Q: A phenylalanine on one strand of the target, a cupin type-2 domain-containing protein from Actinomycetes, lies where two helices of an 83-residue minibinder meet it. How do mutations around this site fare?

The target: MAGHDPLTLASTLAPFDFQTLAPFNDSAFCFFYGDKLPASDWELHPDTDELLLILRGKVTVEILTDTDSHRIPLTAGQFVIVPKGHWHRHLDVDHVVELFYTPGTTIESTAEDPRTA

The starting binder: MREELRRVLRSVEEIIERAERGELSDEERNALVEEAFERLPASNDQVLSKFRAFIRAPARAQFGDLEALRRILASLARMVEAQ

Backbone model:
């Protein structure tokens, strides 16, 4: 068993890199390194919550409820839990190193508002 | 799944090679690469699904030049070999 260092890992890589870091339960903690990125597509995980932990840089995570949109800006040291069943996306990714964990099923949408599509 | 991903990899690599030979304008290259990435299958694999959510989004600053595209392709190739 060993400690993991996503920041040192990122220092060896070009941006736009996605990797599995370590097994966790029946899934894994994962790594994302991005430079400047526009909004992602929408994702929804019907069965599981998602952890998004920002280790470096900044990003806004947009999470939808049935009626509202919540835009949650995150910087290094901060995280958010996306509750199951909620559409979400990344906005304004800026030099981000992120640890993420989202086991289970993923549904995607390219719609501007996935709740109405 | 793994074979579908490899077909996308081969398609993008062929587009990059054509561009390196001067056979495509930047606009033609980007359009073909976008079309190829639209064929990425949906997946419950965490890294592939996150990659797909970003690479298919409209404003793809990471396409940049051919060097950037080769780095993106290498990232996808690592994910495919992990399947």
């Amino acid at each position: 068993m060993a400690g993991h260092d996503p920041l040192t890992l990122a220092s060896t890589l070009a941006p736009f890199d996605f990797q599995t870091l370590a097994p966790f339960n029946d899934s894994a903690f994962c790594f994302f390194y991005g430079d400047k990125l526009p909004a992602s597509d929408w994702e929804l995980h019907p069965d599981t919550d998602e952890l998004l932990l920002i280790l470096r840089g900044k990003v806004t995570v947009e999470i939808l409820t049935d009626t509202d949109s919540h835009r949650i800006p995150l910087t290094a040291g901060q995280f958010v839990i996306v509750p199951k069943g909620h559409w979400h996306r990344h906005l304004d990714v800026d030099h981000v190193v992120e640890l993420f964990y989202t086991p289970g099923t993923t549904i995607e949408s390219t719609a501007e508002d996935p709740r109405t599509a | 799944m793994r074979e579908e991903l490899r077909r996308v990899l081969r398609s993008v690599e062929e587009i990059i090679e054509r561009a390196e030979r001067g056979e495509l304008s930047d606009e033609e290259r980007n359009a073909l690469v976008e079309e190829a990435f639209e064929r990425l299958p949906a997946s419950n694999d965490q890294v592939l699904s996150k990659f797909r959510a970003f690479i298919r989004a409209p404003a793809r600053a990471q396409f940049g030049d051919l060097e950037a595209l080769r780095r993106i392709l290498a990232s996808l190739a690592r994910m495919v070999e992990a399947q």

A: Structures and outcomes here are all computed from modelled interfaces, not measured. That phenylalanine is the target's F16. Binder helix 3 runs across it and F18 and approaches the target's acidic E43, E50 and E108, while helix 4 lies alongside. Each trial is compared with the parent, the best design so far, and mutations carry forward only if they improve on it.

Q: What does N44D/A53E/A57T do?

A: It ranks far worse. In helix 3, E53 gains hydrogen bonds to the target's S40 and H90 but brings a negative charge near E43, which may repel it. T57 only grazes the S40 that alanine rested against, and loop residue D44 loses asparagine's hydrogen bond to the target's T106 backbone.

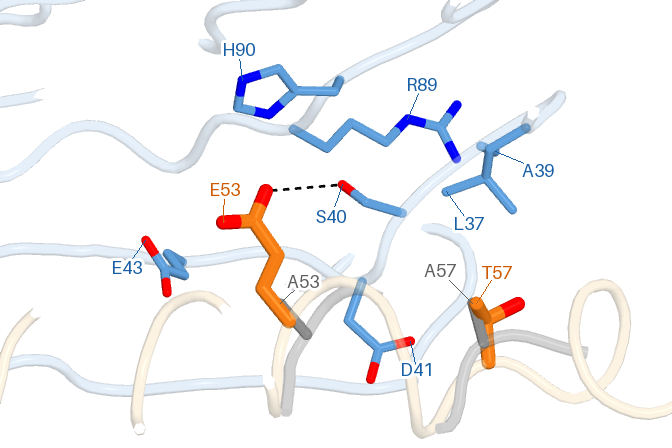
A53E and A57T near the target's S40, D41, E43 and H90, with old side chains gray, new ones orange and target residues blue. Throughout, dashed lines are the polar contacts of just the one model drawn; only those that persist from model to model count as bonds in the text.

Q: And V47Y/S49T, in helix 3?

A: This is a far poorer predicted binder. Y47 keeps valine's contacts with the target's F18 and Q19 but loses C30, perhaps because the ring is too bulky. T49 adds the target's E43 to its T106 contact, while binder N44 loses its hydrogen bond.

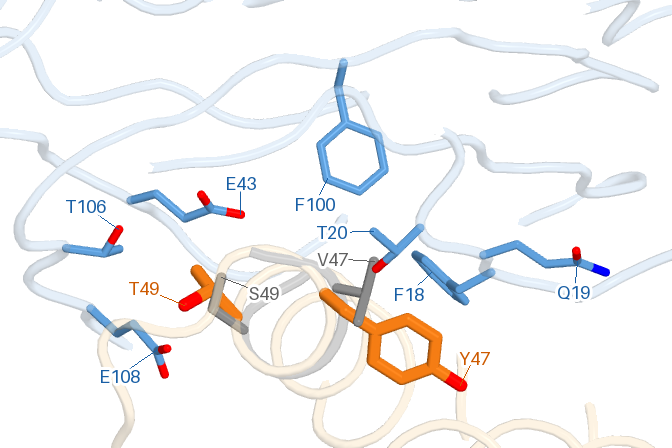
V47Y and S49T with the target's F18, Q19, E43 and T106.

Q: How does R56I/Q62S/R71P fare?

A: It ranks worse. Isoleucine cannot keep R56's salt bridge to the target's E108, and the shorter S62, in a loop, no longer reaches its F16 and L37. P71 trades the target's A14 for F16, though proline may strain helix 4.

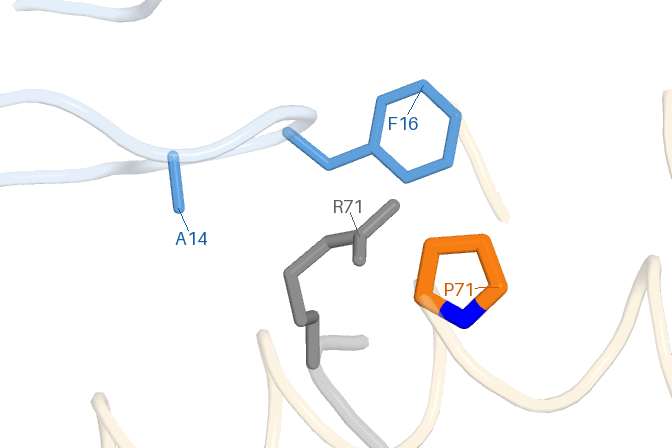
R71P beside the target's A14 and F16.

Q: What about N44D/P58Y?

A: The pair ranks better and becomes the parent. P58, in helix 3, had no lasting contact, whereas tyrosine lies against the target's F16 and L37 and hydrogen-bonds to D35. D44 stays by the target's T105 but loses the T106 bond. The added aromatic surface is the likelier cause, though neither mutation is tried alone.

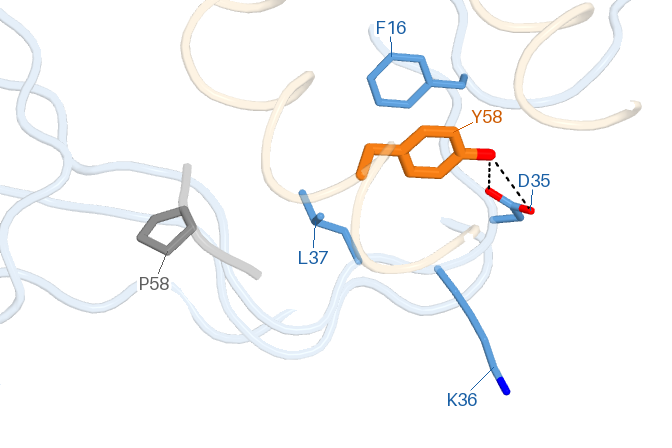
P58Y with the target's F16, D35 and L37, the old binder laid onto the new pose.

Q: What happens with F54H alone?

A: It is a better predicted binder and is kept. Histidine stays in phenylalanine's pocket among the target's F18, F32, L37, S40 and H90, giving up F16. Binder D44 regains its T106 bond, while Y58 exchanges D35 for P38. A smaller, polar ring may suit a pocket partly lined by serine and histidine, but no new hydrogen bond there confirms this.

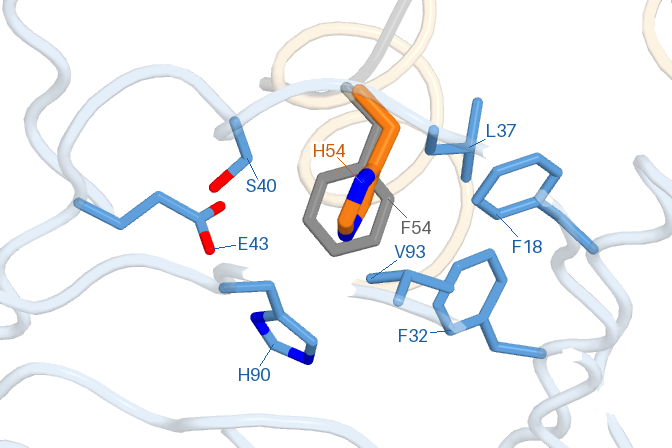
F54H among the target's F18, F32, L37, S40 and H90.

Q: And Q46P/I55A/M79L?

A: This ranks better, so all three carry forward. Early in helix 3, where proline is usually tolerated, P46 drops glutamine's hydrogen bonds to the target's S27, A28 and T102 and nestles against C30, F100 and T102. Position 55 shifts from the target's F18 to F16, and L79, like methionine, only brushes F18. Binder R56 gains a salt bridge to D41. The credit cannot be divided.

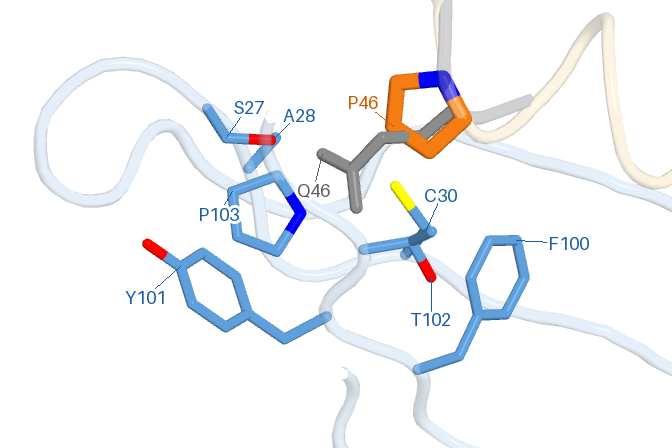
Q46P with the target's S27, A28, C30, F100 and T102.

Q: What comes of P46I/A55H?

A: The design ranks far worse. I46 meets the same target residues as proline, while H55 has less hold on the target's F16 than alanine did. Binder D44 and S49 lose the target's T105–T106 loop, suggesting that either mutation may shift the helix.

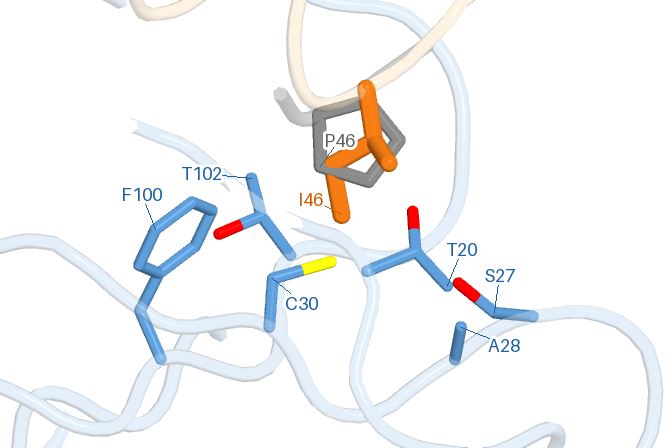
P46I against the target's C30, F100 and T102.

Q: How about V47A/S49A/R71D?

A: It ranks about the same, and the parent stays. A47 keeps the target's F18 and Q19 but loses T20 and C30. A49 still meets the target's T106, and D71 its A14. These positions seem to tolerate smaller side chains, unless opposing effects cancel.

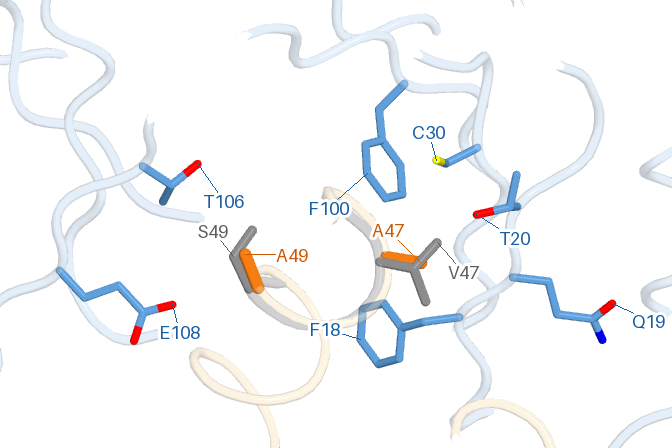
V47A and S49A near the target's F18, Q19, C30 and T106.

Q: What does E34R/I72V/S75A give?

A: A better predicted binder, which becomes the parent. Position 34, in helix 2, stays off the target. In helix 4, the smaller V72 and A75 both remain against the target's F16. Serine's hydrogen bond to the F16 backbone goes, but binder R78 makes one, and Y58 gains contact with F16. Trimming may let the helix settle more comfortably, though no mutation is isolated.

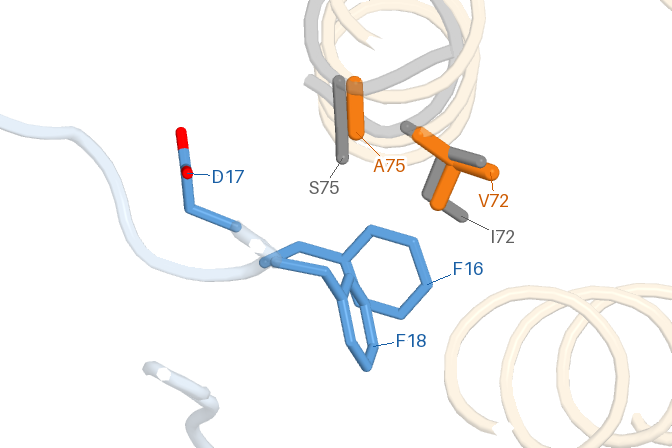
I72V and S75A beside the target's F16, D17 and F18.

Q: And F51L, in helix 3?

A: It ranks worse. Phenylalanine spans the target's F16 and F18, while leucine reaches only F18. Binder Y58 also loses F16, and R56 its bridge to D41. The broad ring appears to be needed to cover both phenylalanines.

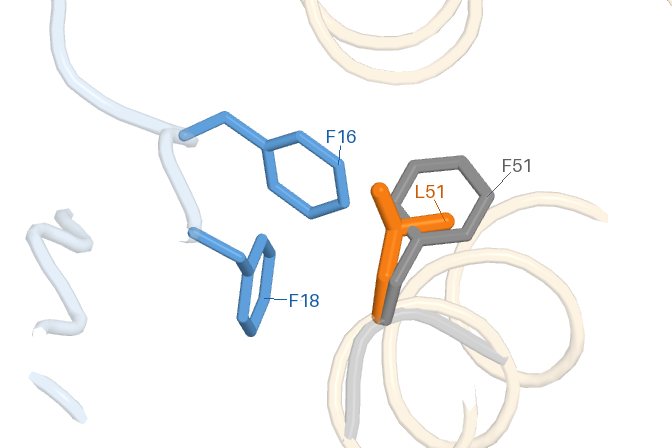
F51L with the target's F16 and F18.

Q: How does F51M/R52K/R56F do?

A: It is a far poorer predicted binder. Methionine, like leucine, misses the target's F16. K52 preserves the salt bridge to the target's E108 with less surface contact, and uncharged F56 forfeits the bridges to D41 and E108. Both aromatic and charge losses probably contribute.

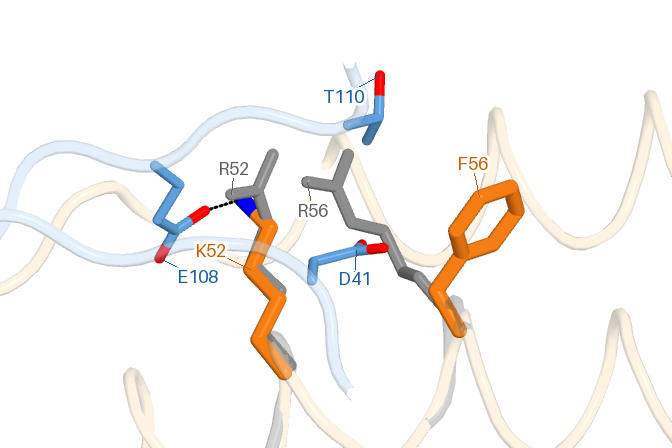
R52K and R56F near the target's D41 and E108.

Q: What about R52Y/R56Y/R60Y, along helix 3?

A: That ranks far worse. The arginines' salt bridges to the target's D41 and E108 all disappear. Y52 still touches E108, Y56 skims D41, and Y60 makes no stable contact. Neutral rings seem a poor substitute for positive charge on this acidic patch.

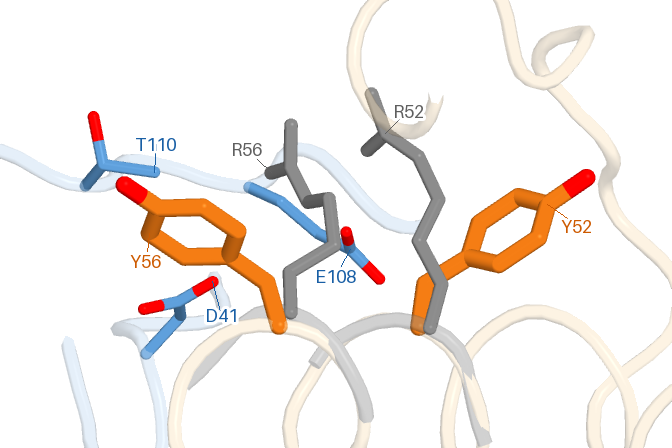
R52Y and R56Y with the target's D41, E108 and T110.

Q: And H54I?

A: It is a poorer predicted binder. Isoleucine keeps the target's F16, F18 and F32, which histidine touches in this parent, but loses S40 and H90. The branched chain apparently fills only the pocket's hydrophobic side.

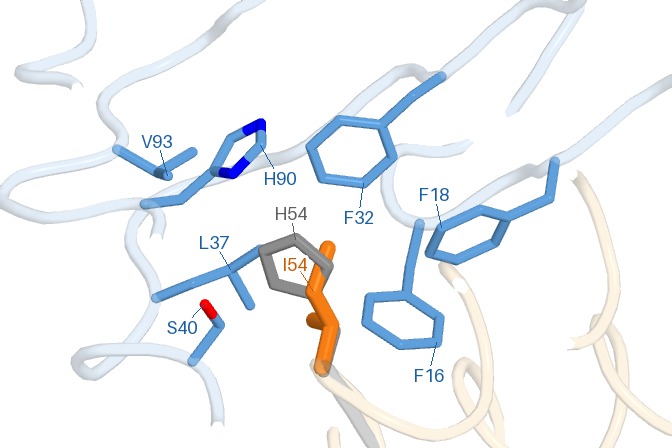
H54I among the target's F16, F18, F32, S40 and H90.

Q: What happens with A53K/H54V/A55Y?

A: It ranks far worse. K53 gains a salt bridge to the target's E43 but loses alanine's backbone hydrogen bond with D41. V54 retreats from the target's F32, S40 and H90, while Y55 adds contact with F16. An underfilled pocket is plausible, though enlarging either alanine may also cost.

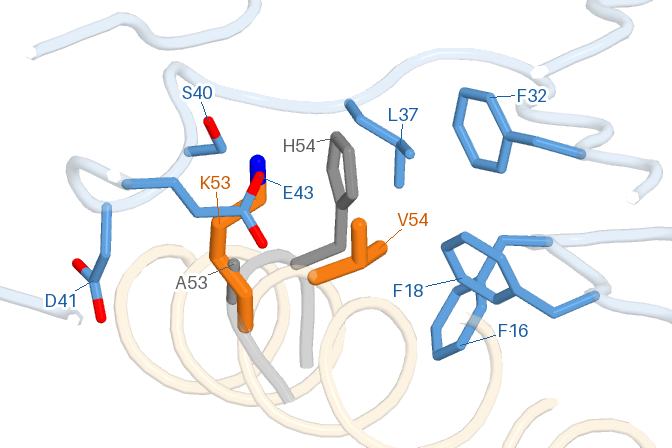
A53K and H54V near the target's F32, S40, D41 and E43.

Q: How does H54F/V72I fare?

A: Restoring these starting residues gives a far poorer predicted binder. F54 keeps histidine's contacts and adds the target's L37, and I72 still meets F16, so their own contacts do not explain the drop. Binder Y58 and A61 lose the target's P38, and R78 its backbone hydrogen bond, hinting that extra bulk displaces neighbours.

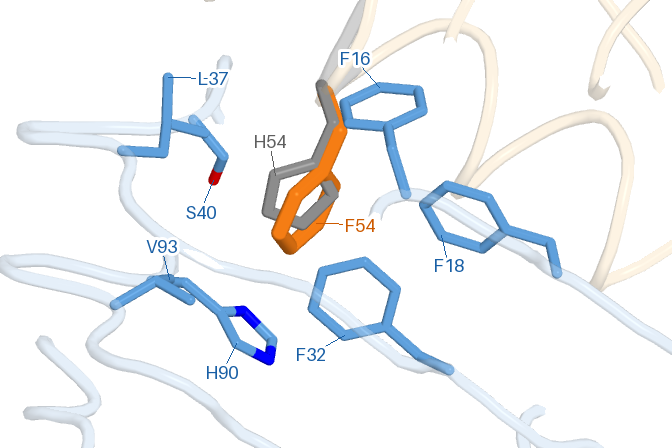
H54F with the target's F18, F32, L37, S40 and H90.

Q: And K50H/R56H?

A: The pair ranks worse. H50 still lies against the target's F18 and F100 but swaps lysine's salt bridges with E43 and E50 for a hydrogen bond to E98. H56 keeps only a hydrogen bond to the target's D41, losing E108. Shorter and mostly neutral, histidine probably cannot replace these charges.

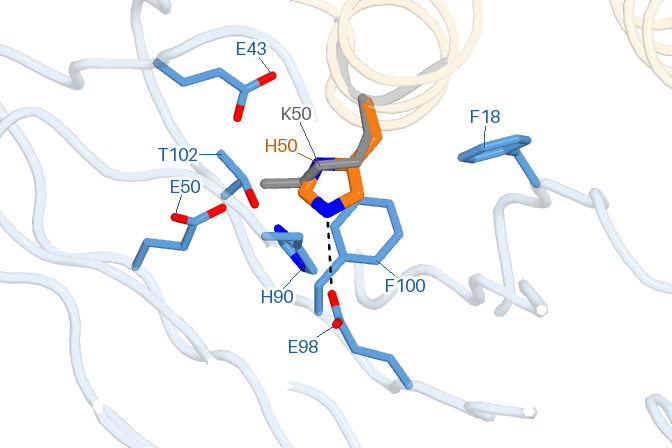
K50H among the target's F18, E43, E50, E98 and F100.

Q: Which design is best overall?

A: The one carrying E34R/N44D/Q46P/F54H/I55A/P58Y/I72V/S75A/M79L. It ranks far better than the start and has a confidently predicted interface, though real binding is unknown.

Its sequence: MREELRRVLRSVEEIIERAERGELSDEERNALVREAFERLPASDDPVLSKFRAHARAYARAQFGDLEALRRVLAALARLVEAQ

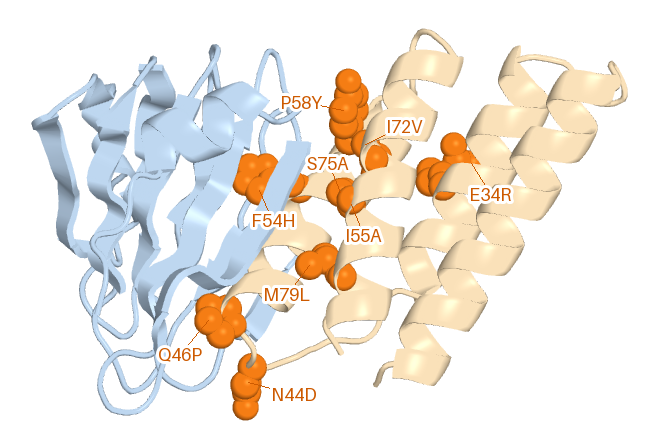
The whole final complex, with the target pale blue, the binder pale orange and side chains that differ from the start as orange spheres.

Q: What does this target want from a binder?

A: The predictions favor aromatic rings on helix 3: F51 across the target's F16 and F18, H54 in the pocket reaching S40 and H90, and Y58 over F16, L37 and P38. Single mutations support binder positions 51 and 54, while the other preferences rest on combinations.

They also favor long, positive side chains facing the target's acids: K50 toward E43 and E50, and R52, R56 and R60 toward D41 and E108. Close to the surface, compact binder residues do well: P46 against the target's C30 and T102, alanine at 53 and 55, and V72 and A75 against F16.

They disfavor aliphatic replacements at binder positions 51 and 54, neutralizing those positive charges, placing an acid beside the target's E43, and adding bulk at binder positions 47, 53 or 55.